# A nanobody against a winged helix-turn-helix regulator

Target, a winged helix-turn-helix transcriptional regulator from Campylobacterales: MEKLVQTAKILSDINRVKILGLMQREKELCVCEICDTLKLSQPLVSRHLKQMREADLVETSQSGKWVIYKLKPNNTIDCFLKELQKSIQELPQIISCQKI

Starting nanobody (VHH): QVQLQESGGGLVQPGGSLRLSCTASESISSIASVGWYRQISGKERELVARIYIRYDSTDYSDSVKGRFTITRDNTKNTVYLQMNSLKRGDTAVYYCNALVRRRGGSKDIWGQGTQVTVSS

Residues are numbered sequentially along each chain, without an antibody numbering scheme. Every structure and binding effect described here was computed, not measured.

The site spanned the target's acidic E26, E28 and E33, its strand region from S61 to K70, and residues from Q89 onward. At the start, the binder's CDR2 lay against the strands and target C97, while CDR3 ran along target R25 to E28. Each variant was compared with the parent sequence, meaning the best design up to that point.

## CDR2 and the target's strands

The first variant changed Y to R at position 52 and Y to L at position 55, and its predicted interaction gained strength. Y52 had packed on target E28, S61 and I68; R52 kept I68, salt-bridged to E28 and hydrogen-bonded to S63. L55 lost the tyrosine's hydrogen bond to target E33 but still packed on W66 and C97, adding a backbone hydrogen bond to W66. Charge pairing and a compact nonpolar side chain plausibly suited these surfaces, though their effects were not separated. Both mutations were carried forward.

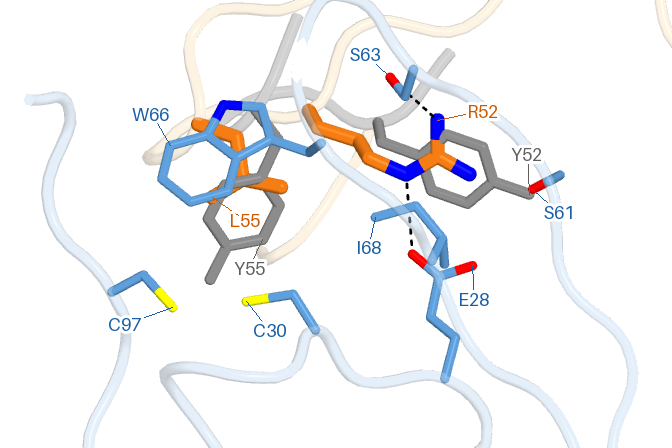
Y to R at 52 and Y to L at 55 near target E28, S63, W66 and C97, with old side chains gray, new ones orange and target residues blue. In every panel, a dashed line is a polar contact in that particular model; a bond that most other predictions lack is treated as absent in the text.

With R to Y at position 54 and G to A at position 105, the binder was expected to grip far more loosely. R54 had packed on target S96, and G105 had grazed target R25 and E26. No reliable pose emerged, so neither mutation could be singled out.

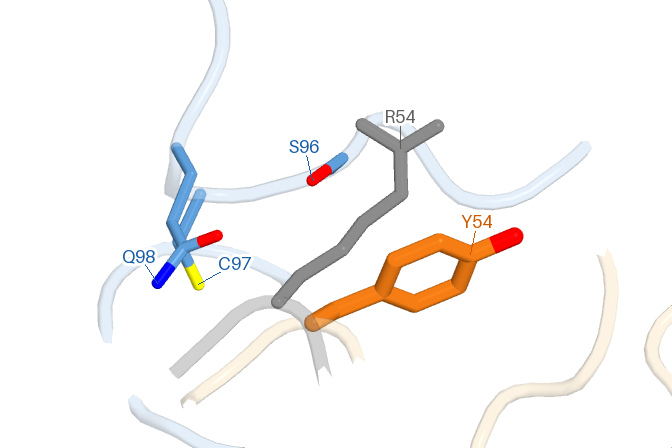
R to Y at 54 beside target S96, C97 and Q98.

D to E at position 56 with S to D at position 57 was predicted to be detrimental. D56 had formed a salt bridge with target K99, which the longer E56 only brushed. D57 kept the hydrogen bond to target S63 and added contacts with G64 and W66, but binder D59 lost its bond to S63. The new contacts apparently did not cover the losses.

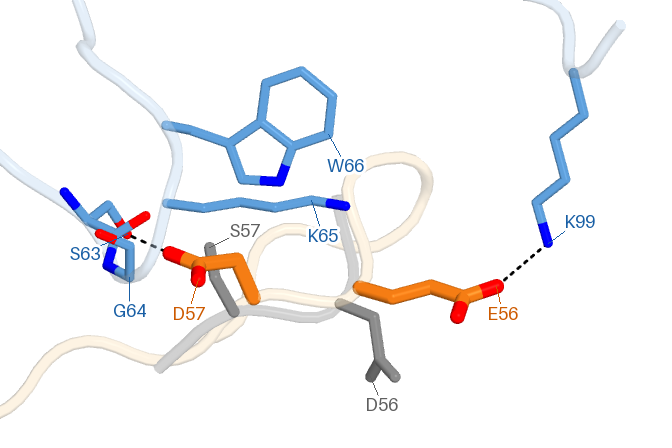
D to E at 56 and S to D at 57 near target S63, W66 and K99.

## The charges of CDR3 and the tip of CDR2

For R to Y at position 101 with D to Q at position 108, the computation gave much weaker binding and no dependable pose. R101 had formed salt bridges with target E26 and E33, and D108 with target K27. Neither neutral replacement could supply that pairing.

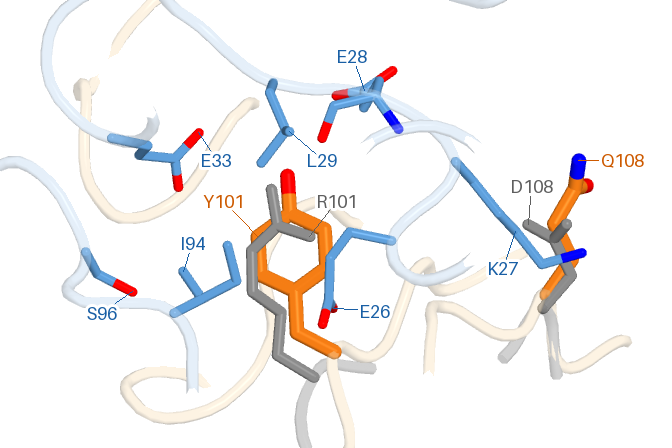
R to Y at 101 and D to Q at 108, overlaid on the parent's pose, near target E26, K27 and E33.

The variant with L to Y at position 55 and S to N at position 106 lost much of its predicted strength and could not be placed with confidence. L55 had rested on target W66 and C97, while S106 had hydrogen-bonded to the target's R25 backbone and E26. The larger side chains may have crowded either spot.

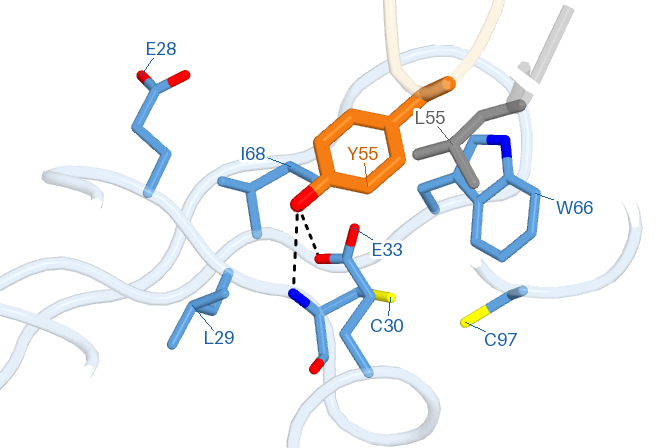
L to Y at 55 near target E33, W66 and C97.

Once L became I at position 55 and D became Y at position 56, the modelled grip loosened. I55 still packed on target W66 but lost the backbone bond to it and the contact with C97. Y56 found no lasting partner, giving up the salt bridge to target K99.

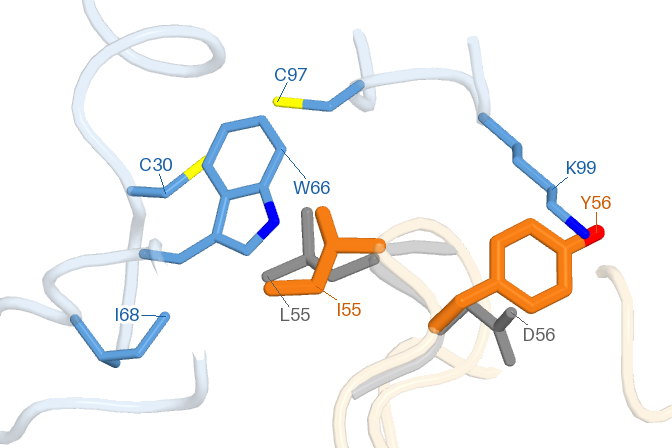
L to I at 55 and D to Y at 56 near target W66, C97 and K99.

A to V at position 32 with S to T at position 57 was predicted to be beneficial. V32 just reached target E28, where alanine had made no steady contact. T57 kept serine's hydrogen bond to target S63 and also packed on G64, perhaps through its added methyl group. Binder R54 gained a bond to the target's C97 backbone, while L55 lost its backbone bond to target W66. Both mutations entered the parent sequence.

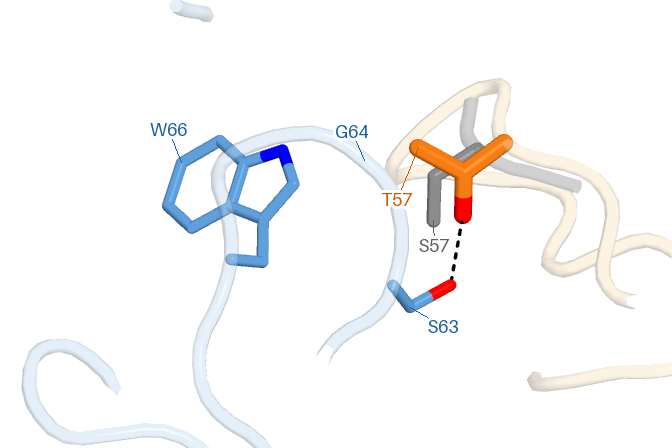
S to T at 57 beside target S63, G64 and W66.

Computed binding weakened with L to V at position 55 and R to T at position 103. Valine packed on target W66 as leucine had, and position 103 skimmed target Q93 before and after. The visible losses lay nearby, in binder R54's bond to target C97 and T57's packing on target G64, so the shorter valine may have altered how CDR2 sat.

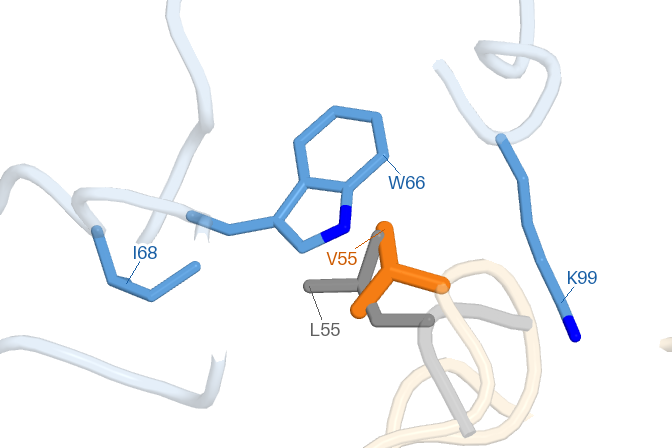
L to V at 55 near target W66, I68 and K99.

## The two flanks, around target E28 and S63

The variant with V to I at position 34 and D to Y at position 108 gained predicted strength. Neither residue at 34 touched the target steadily. Y108 gave up aspartate's salt bridge with target K27 but packed on K27 and E28 and hydrogen-bonded to E28. A ring can lie along such long side chains, and this one also removed a negative charge near E28. That may have outweighed hydrogen bonds lost by binder R52, R54 and R101, although I34 could have helped indirectly. Both mutations were kept.

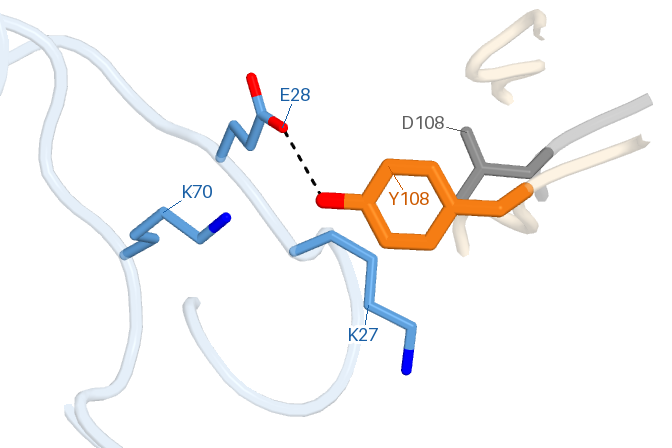
D to Y at 108 near target K27, E28 and K70.

With R to I at position 54 and G to L at position 105, the expected grip was far looser, and no trustworthy pose was found. R54 had lain on target S96, and G105 at the edge of target R25 and E26. Greasy side chains may suit these polar surroundings poorly.

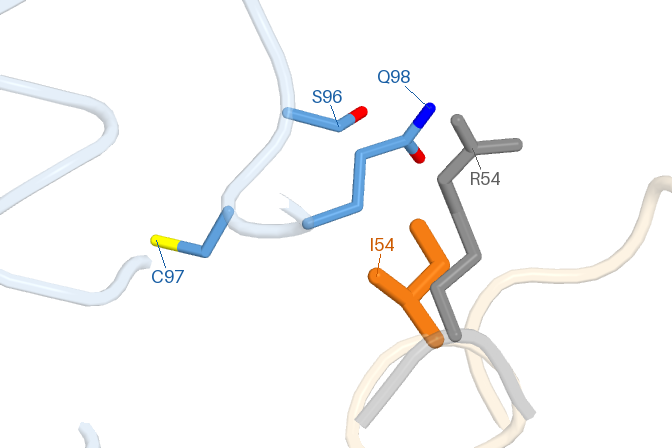
R to I at 54, overlaid on the parent's pose, near target S96 and Q98.

T to I at position 57 with S to K at position 106 was predicted to be strongly detrimental, leaving the pose uncertain. Both mutations removed a hydroxyl from a hydrogen-bonding position, one facing target S63 and the other target E26. A positive charge at 106 did not rescue the pair.

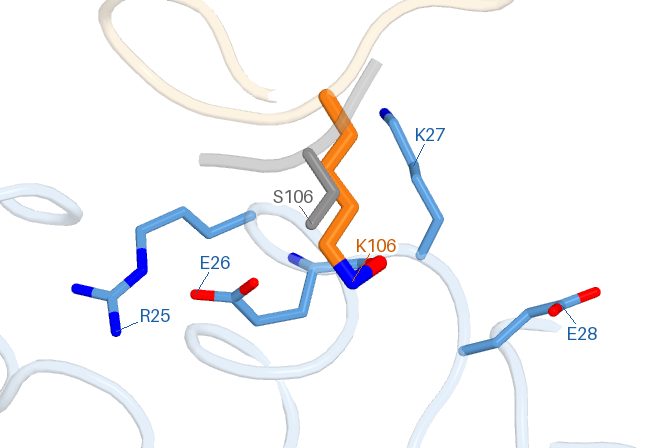
S to K at 106 beside target R25, E26 and K27.

For L to Y at position 55 with T to V at position 57, computed binding was weaker. Y55 regained its hydrogen bond to target E33 and packed on C30, W66 and I68, but left C97. V57, shaped like threonine without the hydroxyl, packed on target S63 but no longer hydrogen-bonded to it. Since Y55 was accommodated here, N106 became the likelier cause of the earlier, larger drop.

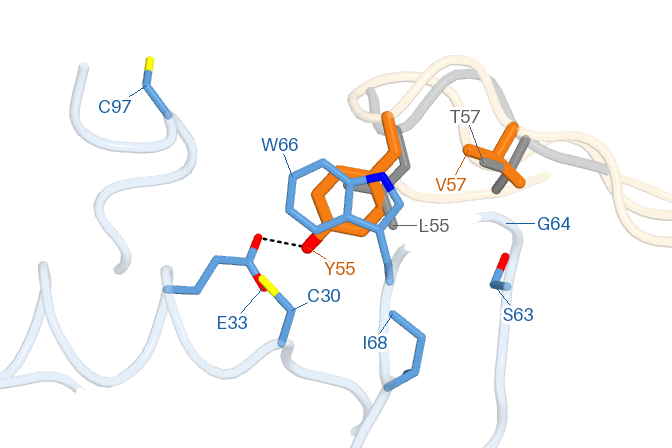
L to Y at 55 and T to V at 57 near target E33, S63, W66 and C97.

## The CDR3 turn and the arginines

The variant with R to L at position 54 and G to S at position 104 lost a great deal of predicted strength and had no convincing pose. Beyond R54's packing on target S96, the parent had used the G104 backbone to hydrogen-bond to target Q89. That turn may depend on glycine's flexibility.

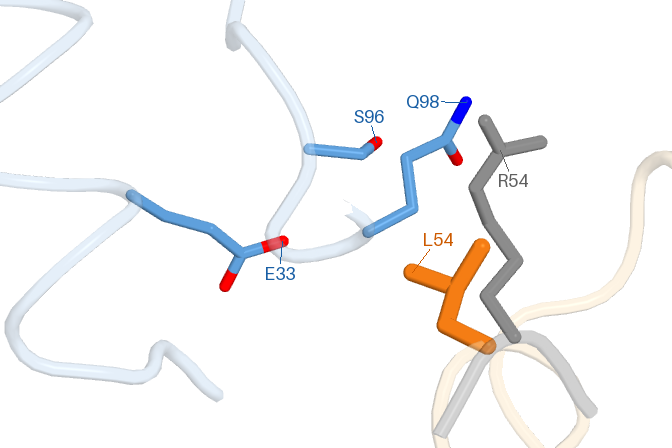
R to L at 54, overlaid on the parent's pose, near target E33, S96 and Q98.

Once R became H at both positions 54 and 101, the modelled grip was much looser, with no settled placement. Histidine is shorter and mostly neutral, so it probably could not replace R101's salt bridges to target E26 and E33. R54's contact with target S96 was also at stake.

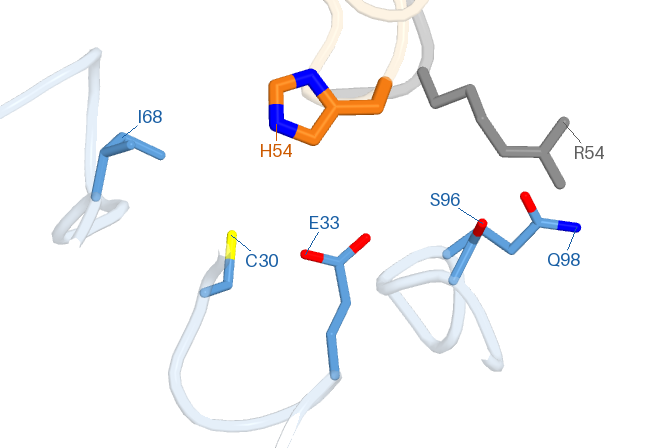
R to H at 54, overlaid on the parent's pose, near target E33, S96 and Q98.

R to W at position 101 with S to D at position 106 was predicted to be highly detrimental. No reliable complex emerged, but the pair removed a positive charge and added a negative one beside target E26, which both original residues had bonded to. Repulsion was a plausible cause.

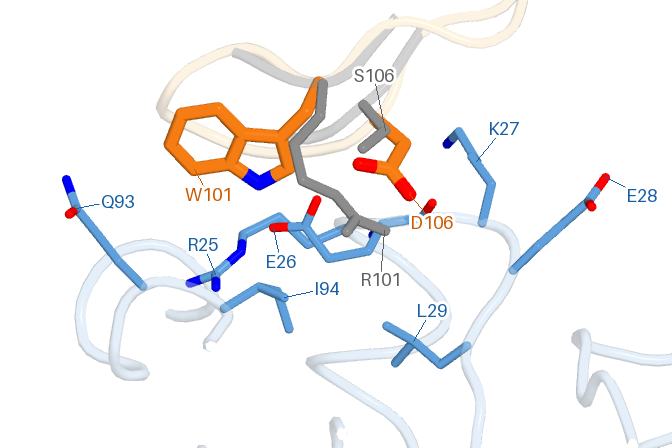
R to W at 101 and S to D at 106, overlaid on the parent's pose, near target E26, E28 and I94.

Computed binding fell sharply with D to T at position 59 and G to L at position 104. D59 had hydrogen-bonded to target S63, and the G104 backbone to target Q89. Without a credible pose, the two effects could not be told apart.

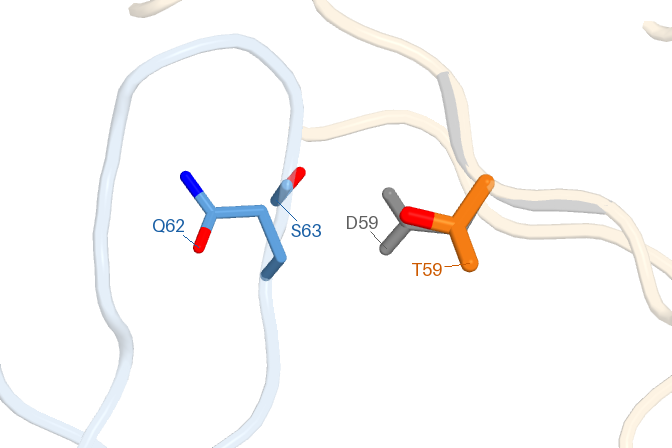
D to T at 59, overlaid on the parent's pose, beside target Q62 and S63.

The variant with G to A at position 104 and S to H at position 106 interacted far more weakly in the prediction. Its pose shifted, and the backbone at 104 bonded to target Q85 instead of Q89. H106 kept serine's contacts with target R25 and E26, but binder R101 lost both salt bridges, with R54 taking up target E33. Added bulk in the turn seemed to displace R101.

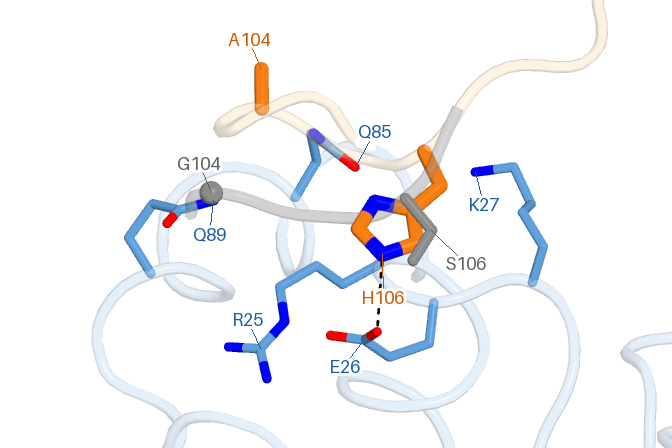
G to A at 104 and S to H at 106 near target R25, E26, Q85 and Q89.

With R to H at position 101 and G to Y at position 105, the binder was expected to hold far more loosely, and its placement was unresolved. The pair removed the arginine bridging target E26 and E33 and put a large ring where glycine had grazed target R25 and E26.

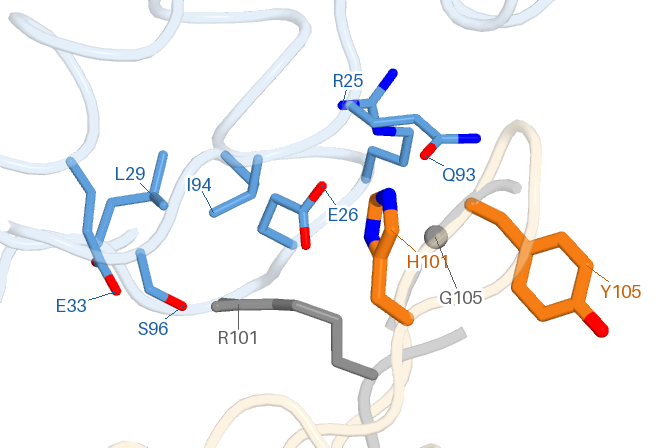
R to H at 101 and G to Y at 105 near target R25, E26 and E33.

## The whole interface

The best design carried V32, I34, R52, L55, T57 and Y108. It was predicted to bind far better than the starting nanobody, with a confidently modelled interface.

Final sequence: QVQLQESGGGLVQPGGSLRLSCTASESISSIVSIGWYRQISGKERELVARIRIRLDTTDYSDSVKGRFTITRDNTKNTVYLQMNSLKRGDTAVYYCNALVRRRGGSKYIWGQGTQVTVSS

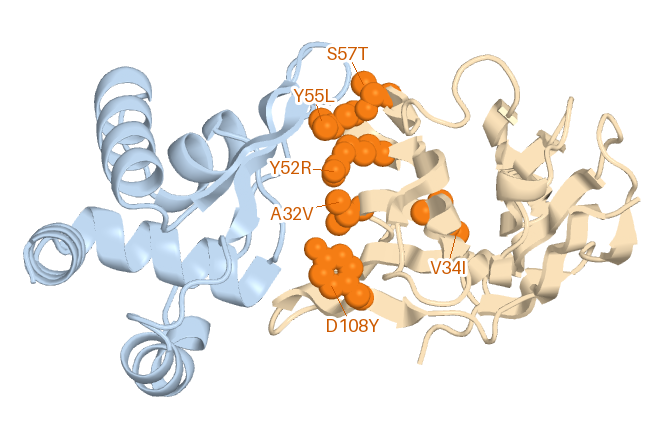
The final complex, with the target pale blue, the binder pale orange and side chains that differ from the start as orange spheres.

The predictions favored arginines facing the target's acidic patch, with binder R101 against E26 and E33 and binder R52 against E28. They favored leucine at 55 on target W66 and C97, small hydrogen-bonding side chains at 57 and 59 (threonine and aspartate) for target S63, and tyrosine at 108 beside binder L99, both on target K27 and E28. In the CDR3 turn, they favored glycines at 104 and 105 and serine at 106, close against target Q89, R25 and E26.

The changes to avoid, by these predictions, were replacing R54 or R101, enlarging positions 104 to 106, exchanging L55 or D56, and putting a nonpolar side chain at 57. Because mutations always came in pairs, each single-position preference remains an inference.